User: The target is a protein tyrosine phosphatase: MFRIMTVCTGNICRSPMAEFMLKNALEDAGIGDVEVFSRAVTDGEIGNPIDQRAEATLRSHGLSGEGHVASQLTAEELGSVDLILALDTDHFEALVPDLSNIAQERRPQLRMLRSFDPQSAAQPHDAQGIYDPWYGDAADFRETWKMIAASLPALVDYVRSNTASRGNR

The starting binder is a nanobody: EVQLVESGGGLVKPGGSLRLSCAASGFTLSDYENFWFRQAPGKEREFVSAIGPLGSTNYADSVKGRFTISRDNAKNSLYLQMNSLRAEDTAVYYCVTLENTPRKLTFYWGQGTLVTVSS

This is the structural model for those sequences.
Amino acid sequence: MFRIMTVCTGNICRSPMAEFMLKNALEDAGIGDVEVFSRAVTDGEIGNPIDQRAEATLRSHGLSGEGHVASQLTAEELGSVDLILALDTDHFEALVPDLSNIAQERRPQLRMLRSFDPQSAAQPHDAQGIYDPWYGDAADFRETWKMIAASLPALVDYVRSNTASRGNR
Amino acid sequence: EVQLVESGGGLVKPGGSLRLSCAASGFTLSDYENFWFRQAPGKEREFVSAIGPLGSTNYADSVKGRFTISRDNAKNSLYLQMNSLRAEDTAVYYCVTLENTPRKLTFYWGQGTLVTVSS
């Protein structure tokens, strides 16, 4: 099972949108044997559902985050995943101390989500963020959608390469 | 042959200042995120500060306002200016560069430089 965690601050806007969008893209590509889930860096939203504006944006594209419950990541979980997708630079940097304590053989890959967007792939990681739409309106959530969506094709290819087994398919 | 060499550690009194340096060779620091970590006796390594390829910075809460990370791209060197030092800042300080490849996430560590804050 290839395990993917998306990470943002509160786990109610960016990381659940990325989770459900990526799940759908992987399903559409016929990629099985993969798990996608999302987590918060902070504890401020634990237990809350996906933000209503994020849900509305997902539903306008035929998706839904219904049933999502915001959860804070744990150091133990970081040793149990294969890929971590940080939504912004502050999320990327917040993970580094915990990752530095994981033995090399169990350490996940850490990527900015937008490192998979061809328009940003050549940029350094601190230019590959998705800004926090919380303080915005529906247009900011549509922009969040677009930035995630632009990253999905290359991300699906990456997952396919890492879940393909030379004898299983 | 990636190499990171720290210098500038030493003995200093509480309230004093030190400037740590890290010379990098075999790669370009500004292509990567660079860090200062520290390890006090009997404790795990802990994050101190980071600087990204475009110069964005971050600090542990315990050092905010007292420590300043910087990078000189022309000299391929990383610095940590440490002011208002406290006994709890006593540690071996490490220069660290993060390599993120498609197959693994690797931390490259210097050998460390000892900072002792004592009366």
């Amino acid at each position: 099972m290839f395990r993917i965690m998306t990470v943002c601050t509160g786990n109610i806007c960016r990381s659940p949108m990325a989770e459900f969008m990526l799940k759908n893209a992987l399903e559409d590509a016929g990629i099985g044997d993969v798990e996608v889930f999302s987590r918060a860096v902070t504890d401020g939203e634990i237990g809350n559902p996906i933000d209503q504006r994020a849900e509305a944006t997902l539903r306008s594209h035929g998706l839904s985050g219904e049933g999502h419950v915001a959860s804070q990541l744990t150091a133990e979980e970081l040793g149990s995943v294969d890929l971590i997708l940080a939504l912004d630079t502050d999320h990327f940097e917040a993970l580094v101390p915990d990752l530095s304590n994981i033995a090399q053989e169990r350490r996940p890959q850490l990527r900015m989500l937008r490192s998979f967007d061809p328009q940003s792939a050549a940029q350094p990681h601190d230019a590959q963020g998705i800004y926090d739409p919380w303080y915005g309106d529906a247009a900011d959530f549509r922009e969040t959608w677009k930035m995630i969506a632009a990253s999905l094709p290359a991300l699906v290819d990456y997952v396919r390469s890492n879940t393909a087994s030379r004898g299983n398919r | 042959e990636v190499q990171l060499v720290e210098s500038g550690g030493g003995l200093v009194k509480p309230g004093g200042s030190l400037r740590l340096s890290c010379a990098a060779s075999g790669f370009t620091l500004s292509d990567y995120e660079n860090f200062w970590f520290r390890q006090a006796p009997g404790k795990e390594r802990e994050f101190v500060s980071a600087i990204g390829p475009l110069g964005s910075t971050n600090y542990a809460d315990s050092v905010k306002g007292r420590f300043t990370i910087s990078r000189d791209n022309a000299k391929n060197s990383l610095y940590l200016q440490m002011n208002s030092l406290r006994a709890e800042d006593t540690a071996v300080y490490y220069c660290v560069t993060l390599e993120n490849t498609p197959r693994k996430l690797t931390f490259y560590w210097g050998q460390g430089t000892l900072v002792t804050v004592s009366s």

Where do they meet?

Model: The site spans a helical patch from target F92 to Q104, a loop and strand from R107 to R111, and the stretch around P124, H125 and D126. Numbering is sequential along each chain, with no antibody scheme. All structures and binding effects here are model predictions, not measurements. Each mutant is compared with the parent sequence, meaning the best design so far.

User: What do D31R and S56G do to the nanobody?

Model: Computed binding goes down sharply, and the mutant cannot be placed reliably on the target. In the parent sequence, binder D31 in CDR1 has no consistent partner, while S56 in CDR2 hydrogen-bonds to target D126. Glycine lacks the hydroxyl for that bond, which may explain part of the loss.

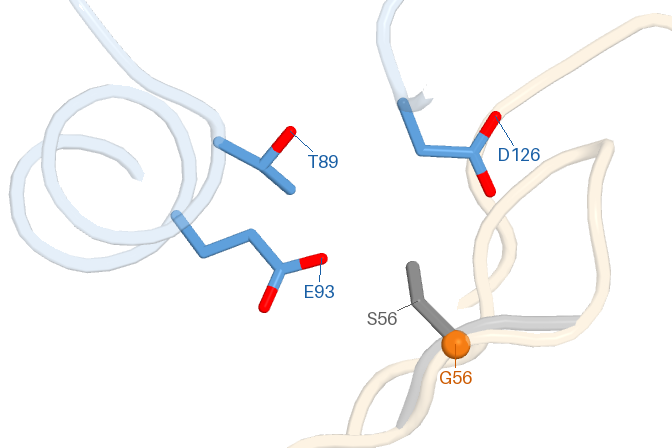
Binder edit S56G is overlaid on the parent pose near target T89, E93 and D126, with the old side chain gray, the new orange and target residues blue. Only one of the repeated predictions is pictured each time, with dashes for its possible hydrogen bonds; only those that persist from model to model count as bonds in the text.

User: What about L105F with F107N?

Model: Computed binding falls a long way, leaving no dependable pose. In the parent's CDR3, L105 rests against target L99 and R107, and F107 covers target V96, L99, S100 and R107. A small, polar asparagine probably suits that largely nonpolar surface poorly, though the bulkier phenylalanine could also contribute.

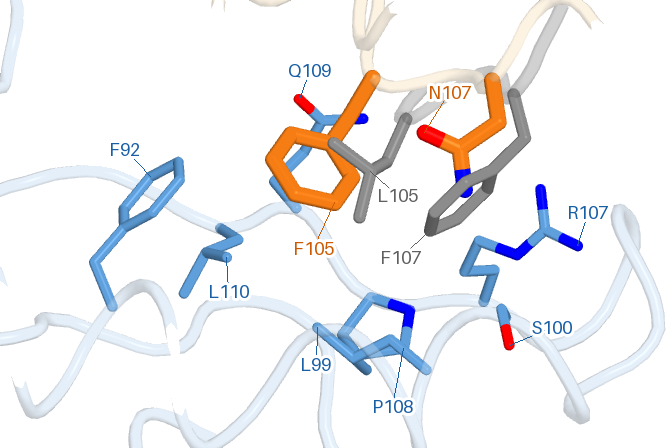
Binder edits L105F and F107N are superimposed on the parent pose beside target F92, L99, S100 and R107.

User: And G52Y, N100Q and K104Y together?

Model: Computed binding goes up, and this mutant becomes the parent sequence. Binder G52 in CDR2 only grazes target D126, whereas tyrosine lies against T89 and D126 and hydrogen-bonds to E93. In CDR3, Q100 keeps the bond to the target's L110 backbone and adds contact with Q109, while binder Y104 settles against target Q104, which lysine hardly reaches. Filling unused space plausibly helps, but the edits share the credit.

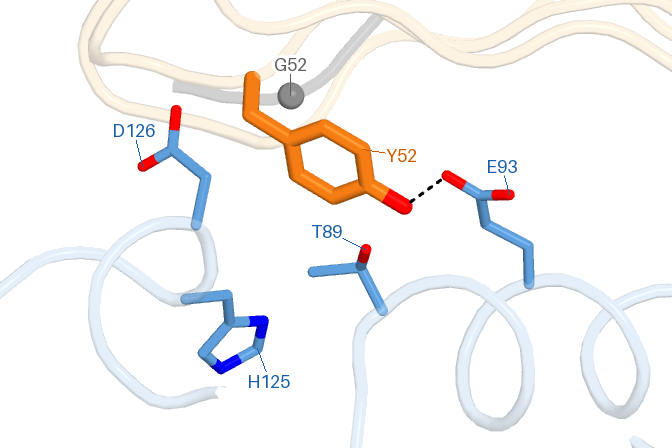
Binder edit G52Y is shown with target T89, E93, H125 and D126.

User: How does Y52K with N58Y fare?

Model: It lowers computed binding. Binder K52 trades tyrosine's hydrogen bond for a salt bridge with target E93. Also in CDR2, Y58 loses asparagine's bonds to target D90 and E93 and makes only glancing contact. The new charge pair apparently fails to repay those losses.

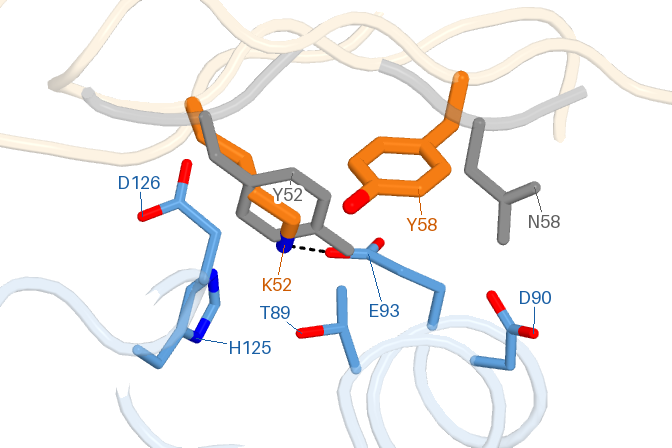
Binder edits Y52K and N58Y appear among target T89, D90, E93 and D126.

User: What happens with E33Y and R103S?

Model: Computed binding rises, so both edits join the parent sequence. Binder E33 in CDR1 hydrogen-bonds to target H125, while tyrosine lies against both H125 and F92, suggesting that these rings welcome an aromatic neighbor. In CDR3, S103 gives up arginine's backbone bond to target Q109, but binder T101 gains one.

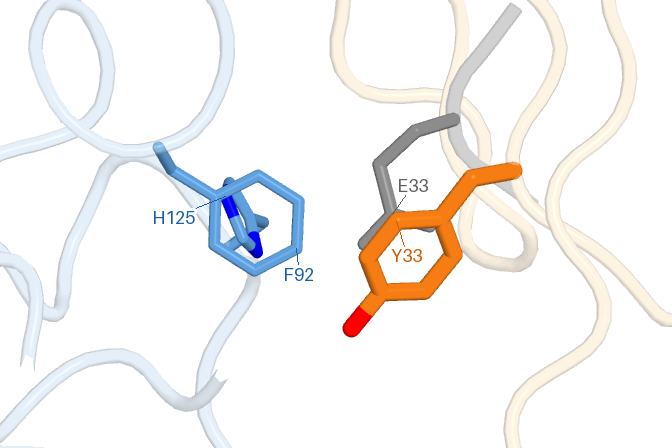
Binder edit E33Y is drawn beside target F92 and H125.

User: What do L54Y and T106Y give?

Model: A large drop in computed binding. Binder Y54 in CDR2 leans on target P124, which leucine only brushes. Binder Y106 in CDR3 replaces threonine's hydrogen bond to target Q104 with packing, and binder L105 gains a backbone bond there. These contacts do not explain so large a loss.

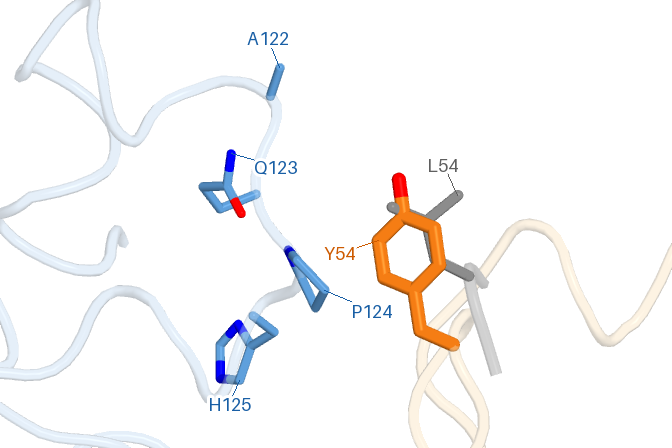
Binder edit L54Y is shown along target A122, Q123, P124 and H125.

User: How about Q100T and Y104N?

Model: Computed binding goes down. Binder T100 loses glutamine's bond to the target's L110 backbone, probably because threonine is too short. Binder N104 hydrogen-bonds to target Q104 in place of tyrosine's packing, but binder T101 and T106 lose their bonds to target Q109 and Q104, respectively.

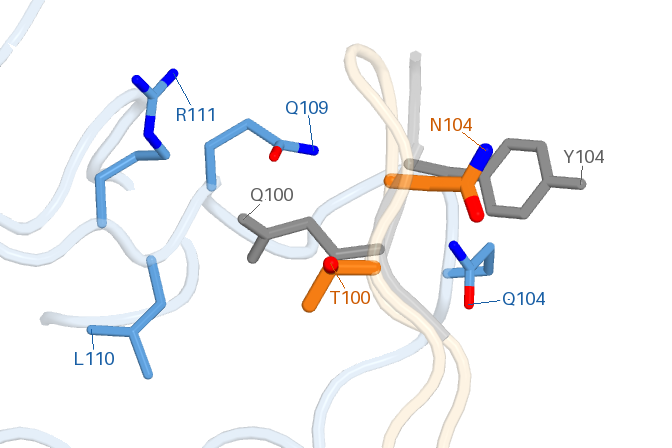
Binder edits Y104N and Q100T appear with target Q104, Q109, L110 and R111.

User: What follows from Y52F, L105E and F107H?

Model: Computed binding drops steeply, and the pose is too uncertain to read new contacts. Binder F52 lacks the hydroxyl that bonds to target E93. The CDR3 edits put a charge where leucine meets target R107, and a more polar ring where phenylalanine covers target V96 and L99. Any of these could contribute.

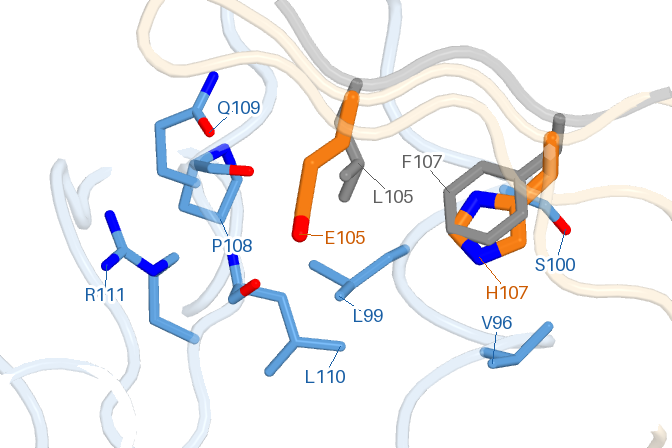
Binder edits L105E and F107H are laid over the parent pose near target V96, L99, S100 and Q109.

User: And N58K with L105W?

Model: This pair takes computed binding far down. Binder K58 still bonds to target T89 and adds salt bridges with D90 and E93. Binder W105 spreads beyond target R107 to L99, Q109 and L110. However, binder F35 leaves target V96, and binder T101 and T106 lose their hydrogen bonds, so the larger side chains may unsettle the surrounding fit.

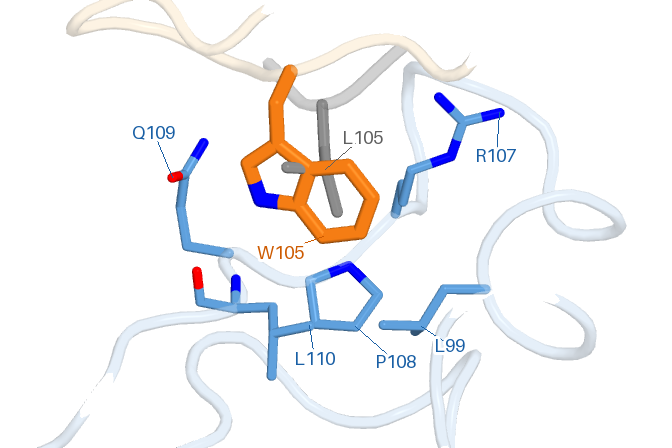
Binder edit L105W is drawn with target L99, R107, Q109 and L110.

User: What is the effect of Y52S and L54G?

Model: Computed binding declines. Binder S52 bonds to target D126, giving up tyrosine's contacts with E93 and H125, while binder position 54 stays marginal. Target E93 gains contact with binder Y33 but loses packing from binder F47 and N58. The trimmed CDR2 probably fills this area less well.

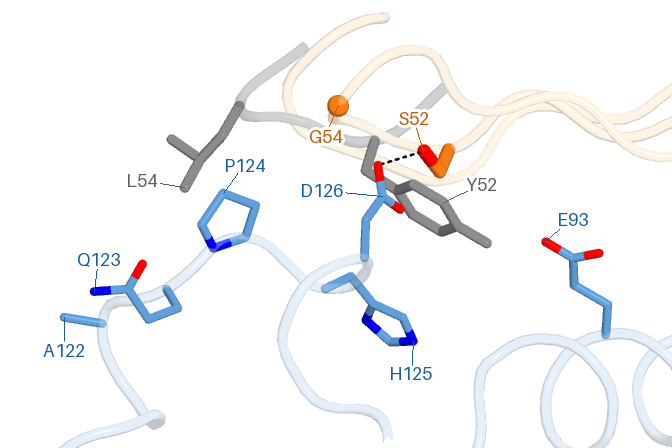
Binder edits Y52S and L54G are shown near target E93, P124, H125 and D126.

User: What about N58S and T106I?

Model: Computed binding goes up, and the parent sequence takes on both edits. Binder S58 keeps the hydrogen bond to target E93, shedding asparagine's packing there and its bond to T89. Binder I106 loses threonine's bond to target Q104 and only skims the surface. Serine may fit more easily, but the contacts offer no clear reason for the gain.

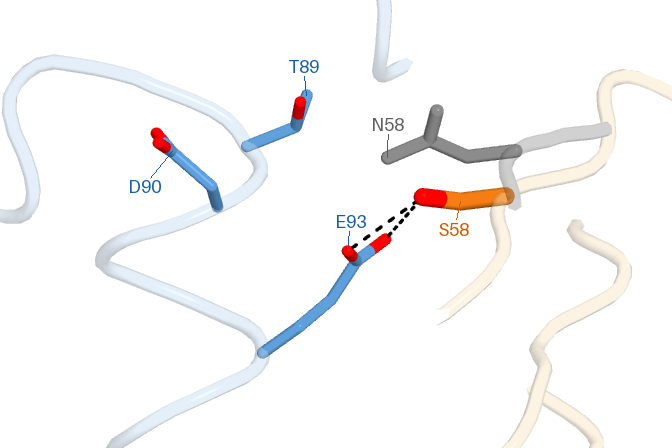
Binder edit N58S appears beside target T89, D90 and E93.

User: How do S58Y, P102N and S103F fare?

Model: Computed binding is much lower, and no trustworthy pose emerges. The parent's S58 bonds to target E93, while its P102 and S103 lightly touch target Q109. Tyrosine might crowd the E93 patch, and replacing proline might loosen CDR3, but both ideas are conjecture.

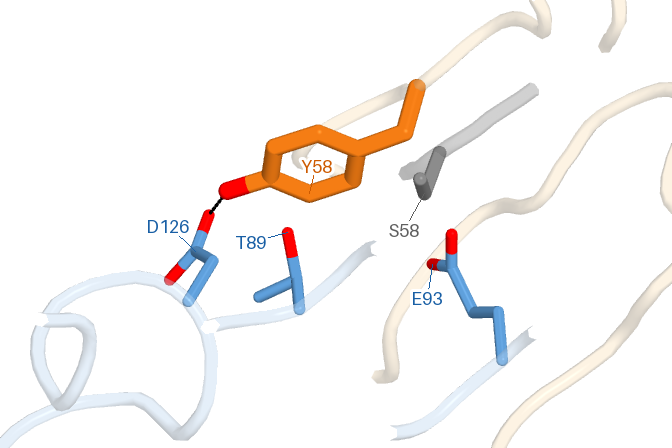
Binder edit S58Y is shown with target T89, E93 and D126.

User: And Y52S, L54G and S56G?

Model: Together they reduce computed binding. Binder S52 loses the bond to target E93 and most contact with H125. Binder G54 loses the packing that leucine now has on target P124, and binder position 56 remains peripheral. Again, removing CDR2 side chains seems to cost useful coverage.

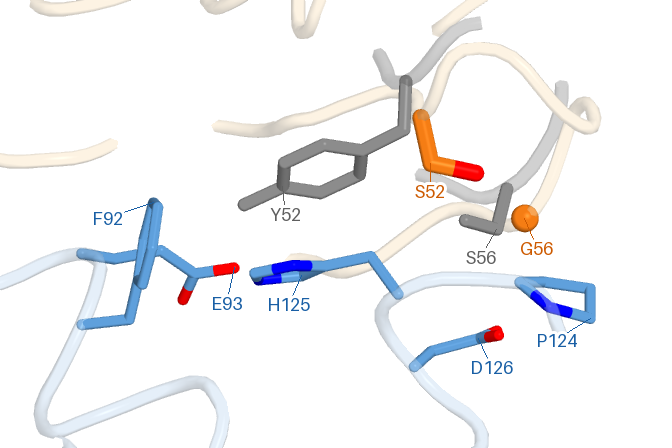
Binder edits Y52S and S56G are drawn near target E93, P124, H125 and D126.

User: What comes of Y52E, S58F and T101I?

Model: Computed binding goes down heavily. Binder E52 brings a negative charge near target D126, where repulsion is likely. Neither it nor binder F58 retains a hydrogen bond to target E93, although the ring rests against it. Binder I101 preserves the backbone bond to target Q109, while framework R45 loses its bond to target N101.

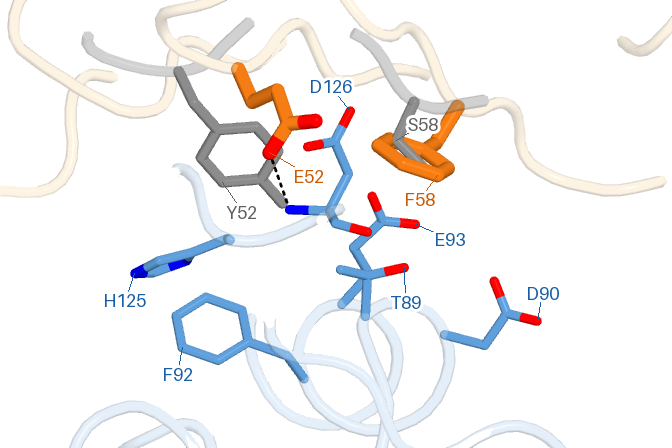
Binder edits Y52E and S58F appear among target D90, E93, H125 and D126.

User: What if Y33E and S58N restore two starting residues?

Model: Computed binding falls. Binder E33 regains its bond to target H125 but loses tyrosine's contact with F92. Binder N58 bonds to target E93, as serine does, and adds packing. This supports the tyrosine and serine as a pair without separating their effects.

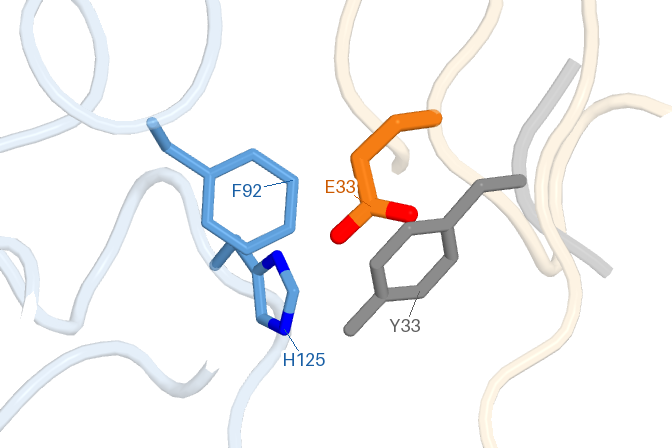
Binder edit Y33E is shown next to target F92 and H125.

User: How about S56K, P102E and L105V?

Model: The mutant has lower computed binding. Binder K56 turns a faint contact with target D126 into a salt bridge, and binder E102, like proline, scarcely reaches target Q109. Binder V105 keeps leucine's contacts with target R107 and adds Q109. The cause is not evident from these contacts.

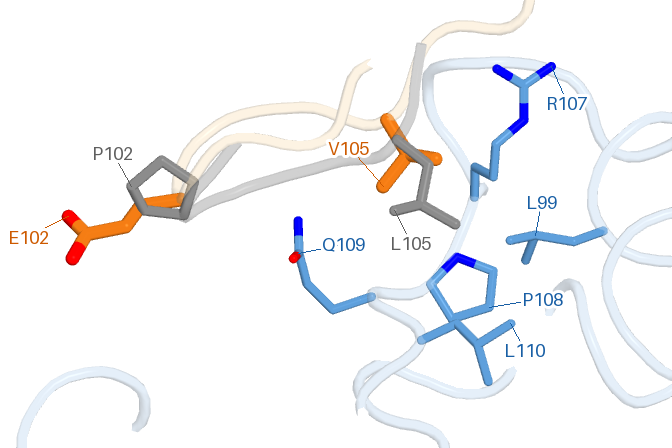
Binder edits L105V and P102E are drawn with target L99, R107, P108 and Q109.

User: What do T101L and L105E do?

Model: They send computed binding sharply down. Both positions keep their backbone bonds, to target Q109 and R107 respectively. Binder E105 loses leucine's packing against target R107, shifting to Q109 and L110 and bonding to the L110 backbone. Stripping water from a carboxylate there may cost more than the new contacts return.

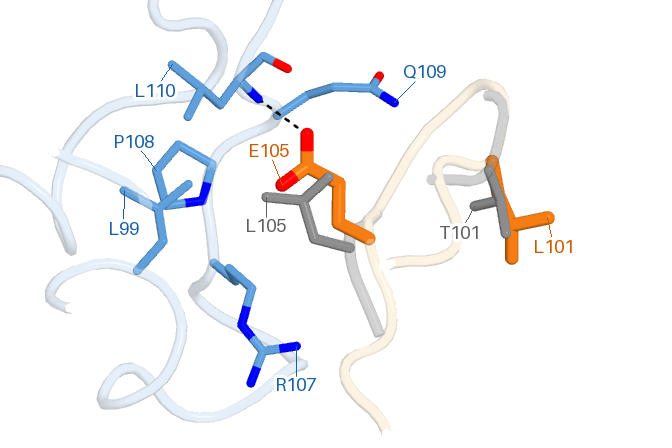
Binder edits L105E and T101L appear beside target L99, R107, Q109 and L110.

User: Which design is best overall?

Model: The one carrying E33Y, G52Y, N58S, N100Q, R103S, K104Y and T106I. Its computed binding is far above that of the start, and its interface is predicted with confidence.

Its sequence is: EVQLVESGGGLVKPGGSLRLSCAASGFTLSDYYNFWFRQAPGKEREFVSAIYPLGSTSYADSVKGRFTISRDNAKNSLYLQMNSLRAEDTAVYYCVTLEQTPSYLIFYWGQGTLVTVSS

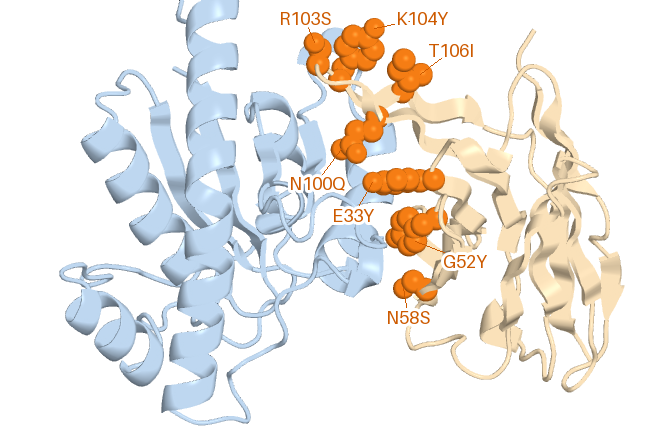
The whole final complex is shown with the target pale blue, the binder pale orange and side chains that differ from the start as orange spheres.

User: What does this target want from a binder?

Model: Every mutant combines edits, so preferences at single positions are inferences. The predictions favor tyrosine at binder 33, against target F92 and H125, and tyrosine at binder 52, touching target H125 and bonding to E93. At binder 58 they favor a small polar residue, serine, that also bonds to E93.

In CDR3, they favor glutamine at 100 to reach the target's L110 backbone, threonine at 101 with its backbone bond to target Q109, and leucine at 105 against target R107. Binder 107 appears to need a nonpolar ring over target V96 and L99, with binder F35 and F37 helping to cover V96.

The predictions argue against acidic or very small residues at binder 52, bulky ones at 58, polar replacements at 107, and changes in size or charge at 105. Extra salt bridges are no shortcut: every mutant that adds one through lysine has lower computed binding.